# Designing a minibinder against a DUF5615 domain-containing protein

The target was a DUF5615 domain-containing protein from an Alphaproteobacteria bacterium, and the sequence used may represent just one of its domains. The binding site lay on a helical surface that mixed nonpolar and basic side chains. All structures and effects on binding described here were computed, and none was measured.

Target sequence: MSARDMASGLLFDECVDLTLAVPAFSPHAQIVLVRDILPGANDHVVLADARSRGFILVTEDAGFGRLLFHLKAPSPKGIILIALDPLPRHERLKRLMVIAAQALTHAQGAFVTIGPKTVRTRKL

Starting binder, 68 residues: QLSDSFDWKKYGVDKDALEKQLDALIKAKDDEGIELFVIQVINANGITSASDLELFLDAVFDYVKENQ

Co-folded model of the target and the binder:
């Protein structure tokens, strides 16, 4: 498989804890940070930028679901919502490191939610 | 003691050296340092499979919990 040549870029929303998420995802994809390119941008601007790049948006803000499914905003390549708040920090690191590759695969054309014990997928 | 569920020999990781470094960080109560050291070990030794990552991280954080 030419997964490396086909690997998606990821746009990381400002809410994402970089100290956990970057080590987990960087082996699998290019990462661009909203804080570097669009500091302070609102959610619809962030979503539009991810779409224009053909990137998967990575976020901890569940509000993107409302934008995509209720308000029908045009979708990026995919979305990964990290919903690990209930877990202690070392469990969040473990979960992300273990699941990152699978989550990226599932996020192609989908809204993926990474929970403590589940990966939920909803087609965009 | 670091668990043998993770295959230390496969990755050539020196368990005694790892324990010594973890012990120093635990004594210093340096939680951020432990996290950074764990990430460094993963990257330096190419621990990339999901199953091996889970076993490695369980071994390390179980050890940390037992020695706090």
């Amino acid at each position: 498989m030419s997964a490396r040549d086909m690997a998606s870029g990821l746009l990381f929303d400002e809410c994402v804890d970089l100290t956990l998420a970057v080590p987990a995802f960087s082996p699998h994809a290019q990462i661009v940070l909203v804080r570097d390119i669009l500091p302070g941008a609102n959610d619809h601007v962030v979503l539009a930028d991810a779409r224009s790049r053909g990137f998967i948006l990575v976020t901890e803000d569940a509000g993107f679901g409302r934008l995509l499914f209720h308000l029908k905003a045009p979708s990026p390549k995919g979305i990964i919502l990290i919903a690990l708040d209930p877990l202690p920090r070392h469990e969040r690191l473990k979960r992300l490191m273990v699941i990152a590759a699978q989550a990226l695969t599932h996020a192609q054309g989908a809204f993926v939610t990474i929970g403590p014990k589940t990966v939920r997928t909803r087609k965009l | 003691q670091l668990s043998d569920s993770f295959d230390w020999k496969k990755y050539g990781v020196d368990k005694d050296a790892l324990e010594k470094q973890l012990d120093a960080l635990i004594k210093a109560k340096d939680d951020e340092g432990i996290e950074l050291f764990v990430i460094q070990v993963i990257n330096a030794n190419g621990i990339t499979s999901a199953s091996d990552l889970e076993l490695f991280l369980d071994a390390v954080f179980d050890y940390v919990k037992e020695n706090q």

The binder met the target with two helices. From its second helix, Glu35 formed a salt bridge with target Arg89, Ile39 lay against Pro23 and Leu93, and Ile42 against Met97. From its third, Ala50 and Glu54 met target Val98, Leu53 met Met97, Leu57 rested on Lys94 and Met97, Asp58 paired with Lys94, and Phe61 touched His90.

A script chose the substitutions, and each candidate was built from, and compared with, the best design so far.

## An outlying loop and the salt bridges

The first candidate, Y11H, was predicted to be beneficial. Binder position 11 lay in a loop, where neither tyrosine nor the smaller, more polar histidine made steady contact with the target. The contacts did not explain the gain, although an effect on the binder's own conformation was possible. His11 was carried forward.

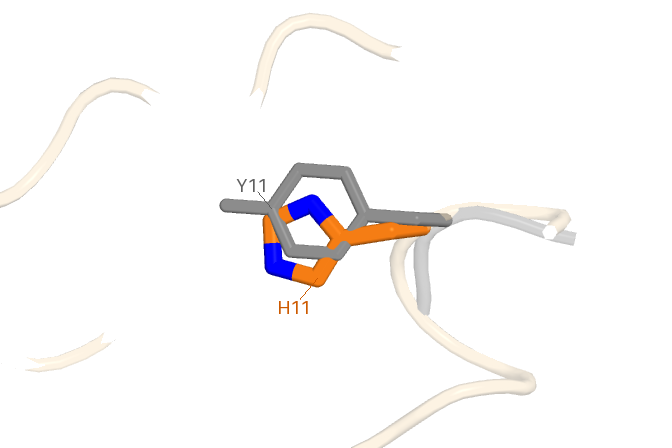
Y11H, with the old side chain in gray and the new in orange; target residues, blue in these close-ups, are too distant to appear here. The close-ups each come from a single predicted structure, whose polar contacts are dashed; the description keeps to bonds found in a majority of the models.

With E35S/L53M, the modelled interaction became much weaker, and no reliable pose emerged. Serine lacks the reach and charge that let binder Glu35 pair with target Arg89, while methionine replaced the branched Leu53 with a more flexible chain beside target Met97. Either change could have been responsible, and both were discarded.

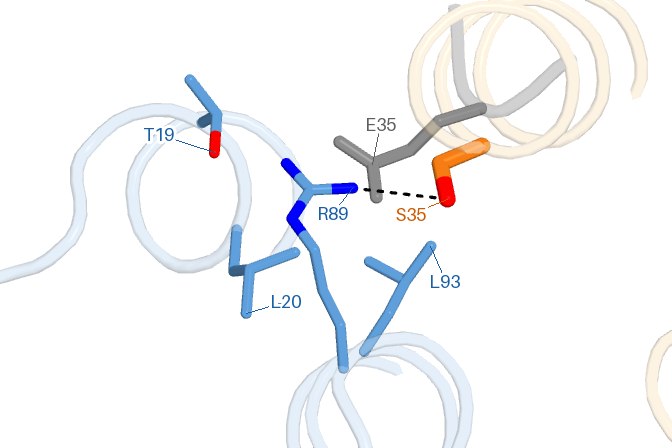
E35S, shown with target Thr19, Leu20, Arg89 and Leu93.

D58Q was predicted to be harmful. In the binder's third helix, the salt bridge from Asp58 to target Lys94 gave way to a hydrogen bond from Gln58. A neutral amide attracts lysine less than a carboxylate does, which may have mattered in this background, and Asp58 was retained.

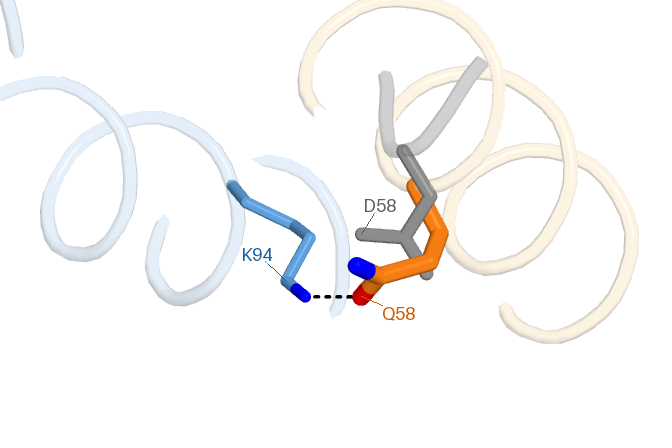
D58Q beside target Lys94.

## The helices facing Met97 and Val98

The candidate L53V/E54W was predicted to be strongly deleterious. Binder Leu53 had rested on target Met97, and Glu54 now only grazed Lys94 and Val98, but the variant could not be placed with confidence. Valine is shorter than leucine and less favorable in a helix, while tryptophan exchanged a negative charge for a bulky ring system. Their effects could not be separated.

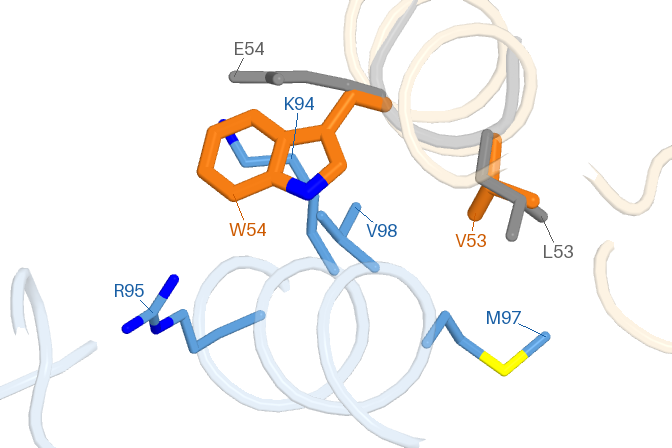
L53V/E54W laid onto the earlier design's pose, with target Lys94, Arg95, Met97 and Val98.

L53A weakened the modelled interaction. Alanine still touched target Met97, and contacts were gained elsewhere: binder Ile39 with target Thr19 and Leu93, and binder Thr48 with target Pro27. These evidently did not compensate, perhaps because a single methyl group covers much less of a methionine than leucine does. Leu53 stayed.

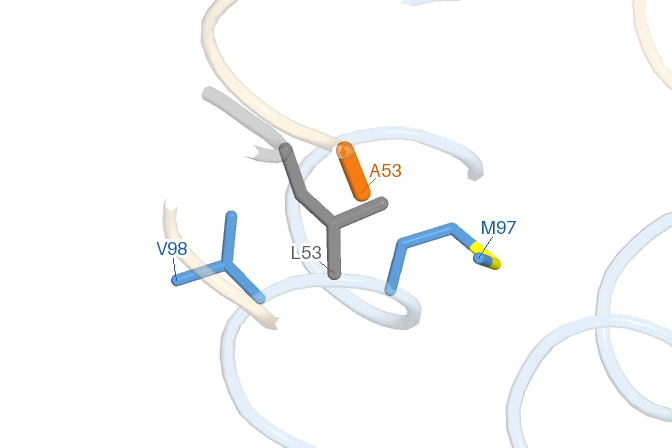
L53A near target Met97 and Val98.

A50V was predicted to be very harmful. Binder Ala50, in the third helix, had only brushed target Val98, and with valine there the complex had no dependable pose. A light contact need not mean spare room. The added methyl groups may have crowded the target, or branching next to the backbone may have disturbed the helix.

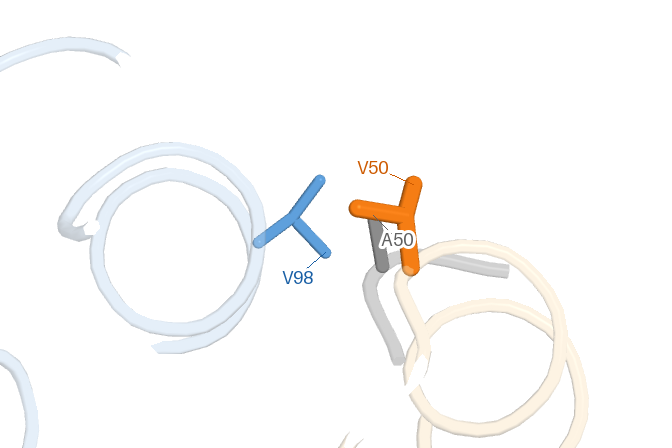
A50V beside target Val98.

The modelled interaction grew stronger with V38A. Neither valine nor alanine at this position in the binder's second helix touched the target steadily, but nearby Glu35 gained a contact with target Leu93. Alanine is small and favors helices, so it may have let this helix settle more closely. Ala38 joined His11 in the best design so far.

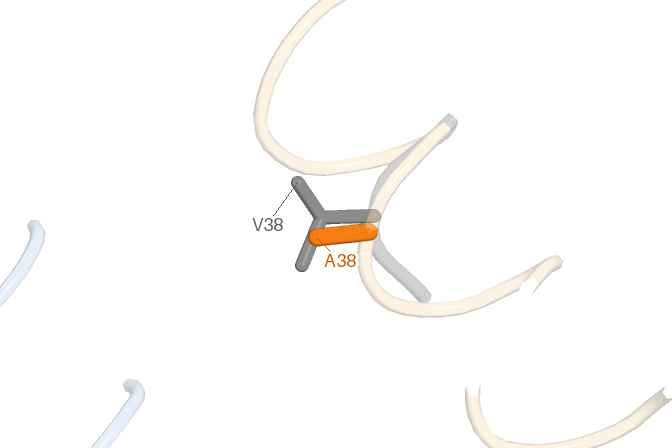
V38A, with no target residue near enough to be drawn.

E54Y was predicted to be highly deleterious. Binder Glu54 had made only glancing contact with target Lys94 and Val98, yet tyrosine left the binder without a credible placement. A rigid, neutral ring was probably a poor replacement for a flexible acid next to a lysine.

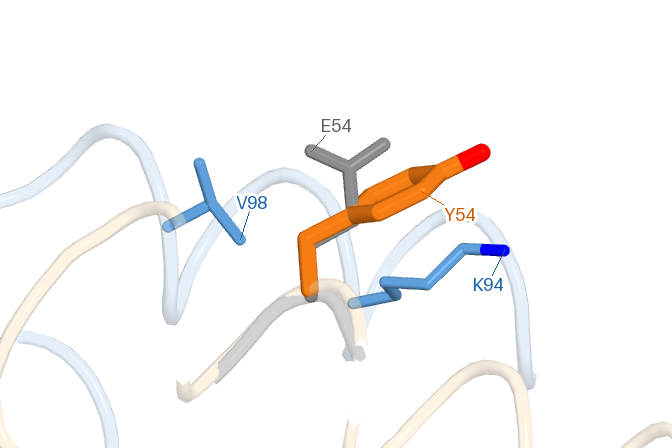
E54Y with target Lys94 and Val98.

For L57W, the modelled interaction weakened sharply. Binder Leu57 had lain in the middle of the interface against target Met97 and Lys94, whose long aliphatic stem can serve as a nonpolar surface. Tryptophan yielded no trustworthy pose, suggesting that its indole ring was too large for the space.

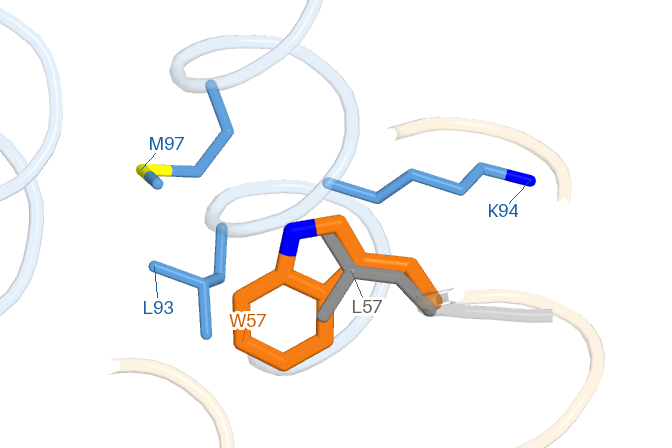
L57W overlaid on the earlier design's pose, with target Leu93, Lys94 and Met97.

A50L/D58N was predicted to do considerable harm, and its binding mode was unresolved. Leucine added bulk where binder Ala50 had skimmed target Val98, while asparagine removed the charge that Asp58 had offered target Lys94. Both changes resembled earlier unfavorable ones, but this candidate could not show which mattered more.

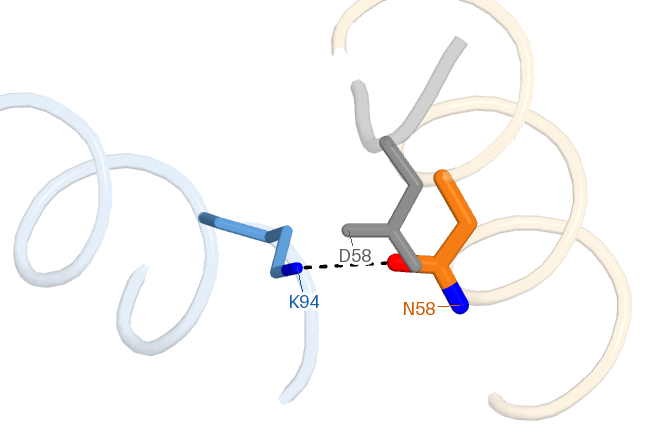
The D58N substitution of A50L/D58N, beside target Lys94.

The pair N43K/L53A also made the modelled interaction far weaker, leaving no reliable pose. Binder Asn43, in the second helix, had had no steady target contact, whereas Leu53 had rested on target Met97. An extra positive charge near a basic site might have compounded the loss of leucine. However, the earlier, milder L53A result came from a design without Ala38, so the difference could not be assigned to Lys43 alone.

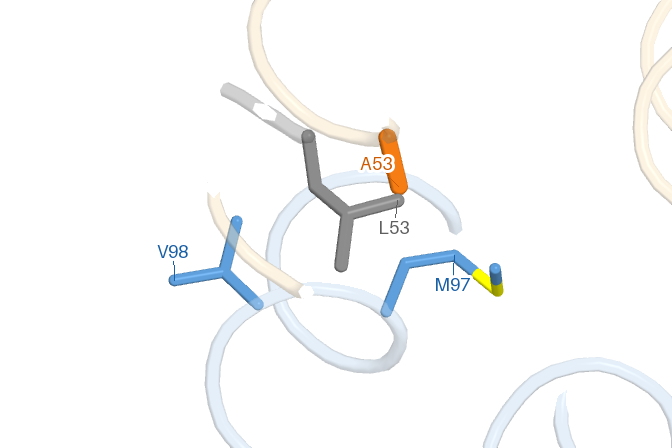
The L53A substitution of N43K/L53A, with target Met97 and Val98.

## Around Lys94 and the neighboring Arg89

E54L was predicted to be severely harmful. Leucine might have seemed a natural partner for target Val98, which binder Glu54 had lightly touched along with Lys94, but no convincing complex resulted. Nonpolar character evidently could not replace what glutamate supplied.

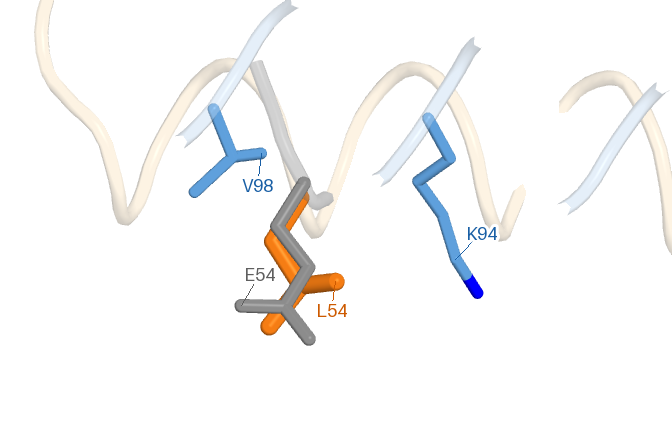
E54L next to target Lys94 and Val98.

E54M was predicted to be deleterious as well, though less severely. Methionine preserved the binder's faint contacts with target Lys94 and Val98. Its long, unbranched chain approximates the shape of glutamate without the charge, so the comparison suggested that shape helped to hold the pose and that charge contributed something further.

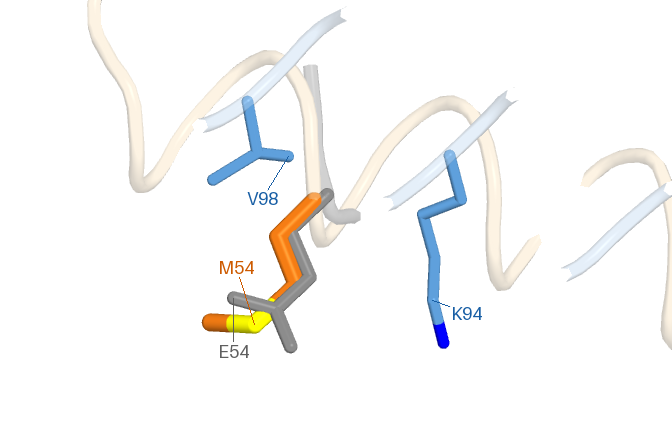
E54M with target Lys94 and Val98.

With E35W/A50I, the modelled interaction fell off steeply, and the pose became uncertain. Binder Glu35 had lain against target Arg89 and Leu93 and formed a salt bridge with the arginine, which tryptophan cannot do. Isoleucine meanwhile enlarged binder position 50 beside target Val98. Neither substitution was tested alone, and neither was kept.

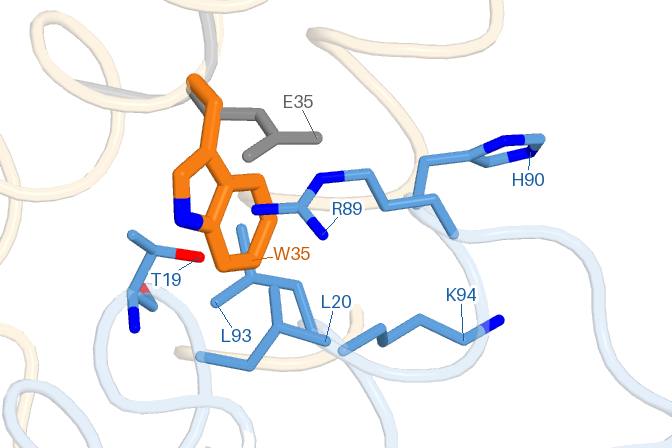
E35W superimposed on the earlier design's pose, with target Thr19, Leu20, Arg89, His90, Leu93 and Lys94.

E54D was predicted to be markedly harmful. Binder Asp54 actually formed a salt bridge with target Lys94, where glutamate had merely grazed Lys94 and Val98, so the contacts alone did not account for the loss. Aspartate is one methylene shorter and less favorable in helices, and it no longer reached Val98. Together with the methionine result, this suggested that the position needed both length and charge.

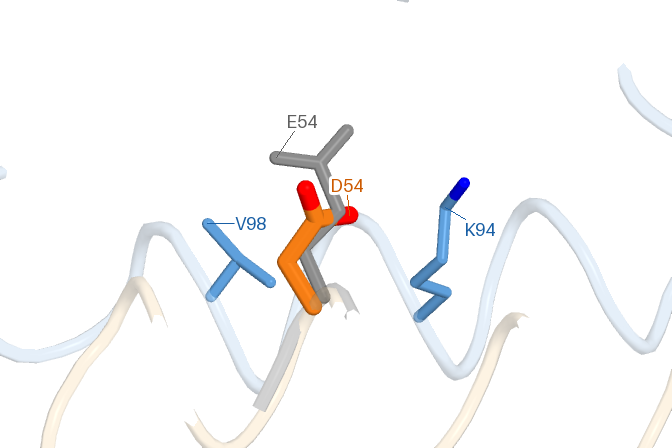
E54D beside target Lys94 and Val98.

## The first helix, the third helix and the loop

L18F/D58Q was predicted to be helpful. Binder position 18, in the first helix, had no steady target contact as either leucine or phenylalanine. At position 58, a hydrogen bond to target Lys94 again replaced the salt bridge, and in this design binder Glu54 formed a salt bridge with that lysine.

D58Q alone had been unfavorable, so it was tempting to credit Phe18, perhaps through packing within the binder. Yet L18F was never tried alone, and Ala38 had been added in the meantime. The gain therefore belonged to the pair in this background, and both substitutions entered the best design so far.

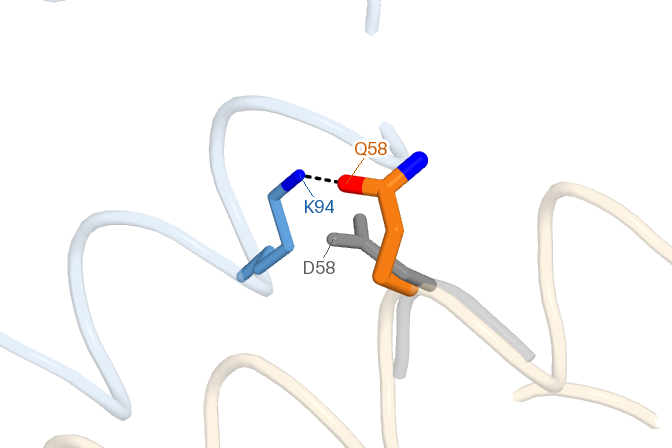
The D58Q substitution of L18F/D58Q, with target Lys94.

L53F greatly weakened the modelled interaction. Binder Leu53 had packed against target Met97, whereas phenylalanine gave no dependable pose. Since alanine had also been unfavorable, the position appeared to need a particular size and shape, with a methyl group too small and an aromatic ring too bulky or rigid.

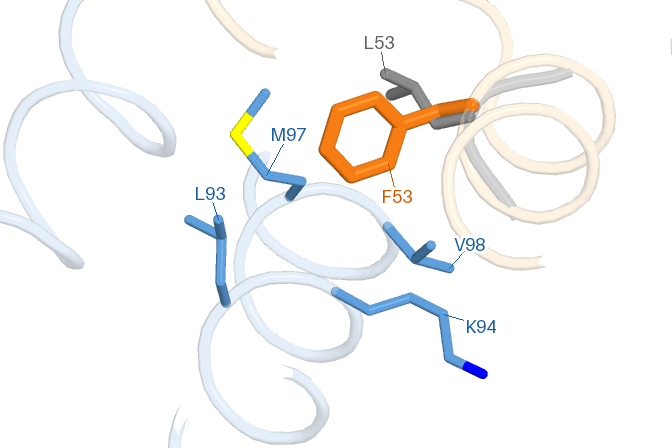
L53F placed on the earlier design's pose, with target Leu93, Lys94, Met97 and Val98.

E54S was predicted to be strongly deleterious. Binder Glu54 now lay firmly against target Lys94 and Val98 and, with Asp58 gone, supplied the only salt bridge to that lysine. Serine offers neither the length nor the charge, which probably explained why the variant could not be positioned reliably.

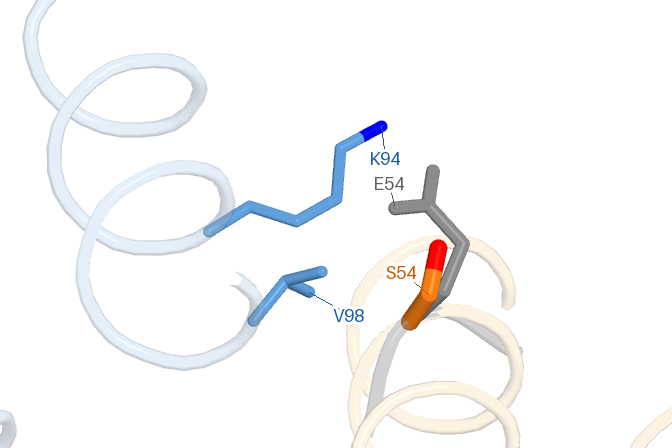
E54S laid over the earlier design's pose, with target Lys94 and Val98.

The reversion H11Y made the modelled interaction much weaker. Neither residue in this binder loop touched the target steadily, yet the pose shifted when tyrosine returned. Direct contacts again gave no explanation, but the result agreed with the first candidate, and His11 was kept.

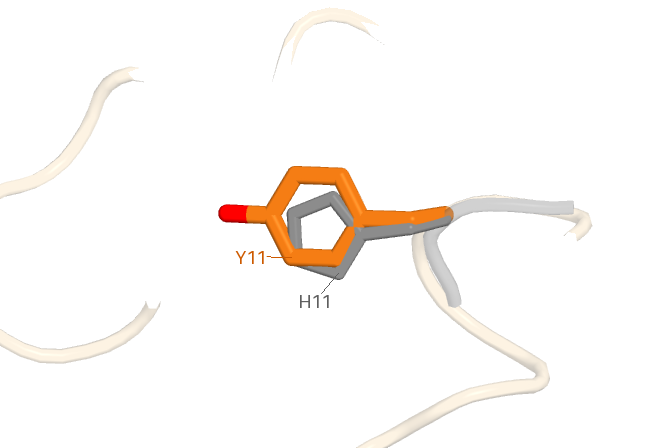
H11Y, with the old binder laid onto the new pose and no target residue close enough to be drawn.

## The resulting design

The best design overall carried Y11H/L18F/V38A/D58Q. It was predicted to bind far better than the starting design, and its interface was modelled with confidence. Of the four substituted residues, only Gln58 made steady contact with the target.

Final binder: QLSDSFDWKKHGVDKDAFEKQLDALIKAKDDEGIELFAIQVINANGITSASDLELFLQAVFDYVKENQ

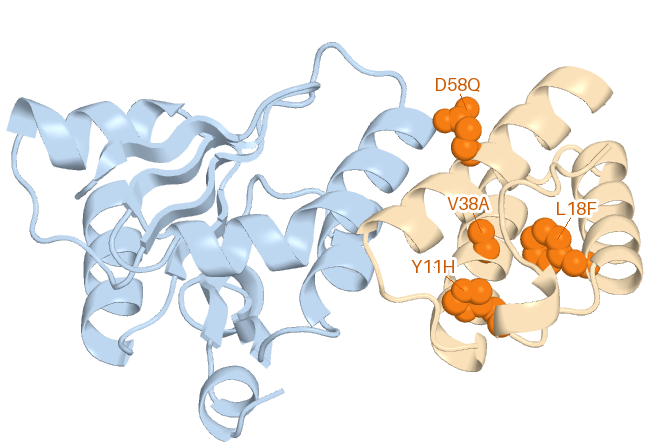
The whole final complex, with the target in pale blue, the binder in pale orange and the side chains that differ from the start as orange spheres.

## What the target wanted from a binder

The predictions favored a nonpolar center of medium-sized aliphatic side chains. Binder Leu53 and Leu57 covered target Met97, and an aromatic replacement at either position was strongly disfavored, as was, less severely, alanine at 53. Binder Ile39 against target Pro23 and Leu93, Ile42 against Met97, and Phe61 against His90 completed the packing, although these three were never varied.

Beside this center, the models favored acidic partners for the target's basic residues. Glutamate at binder position 54 served both Lys94 and Val98, and every shorter, nonpolar or aromatic alternative fared worse. Glu35 paired with target Arg89, though its replacements were examined only in double substitutions. Position 58 supplied a polar partner for Lys94, with glutamine favored over aspartate only in the design that also held Phe18 and Ala38.

Away from the main contacts, the predictions favored histidine at binder position 11, alanine at 38 and a side chain kept small at 50. The changes to avoid were added bulk opposite target Met97 and Val98, and any loss of length or charge at binder Glu54.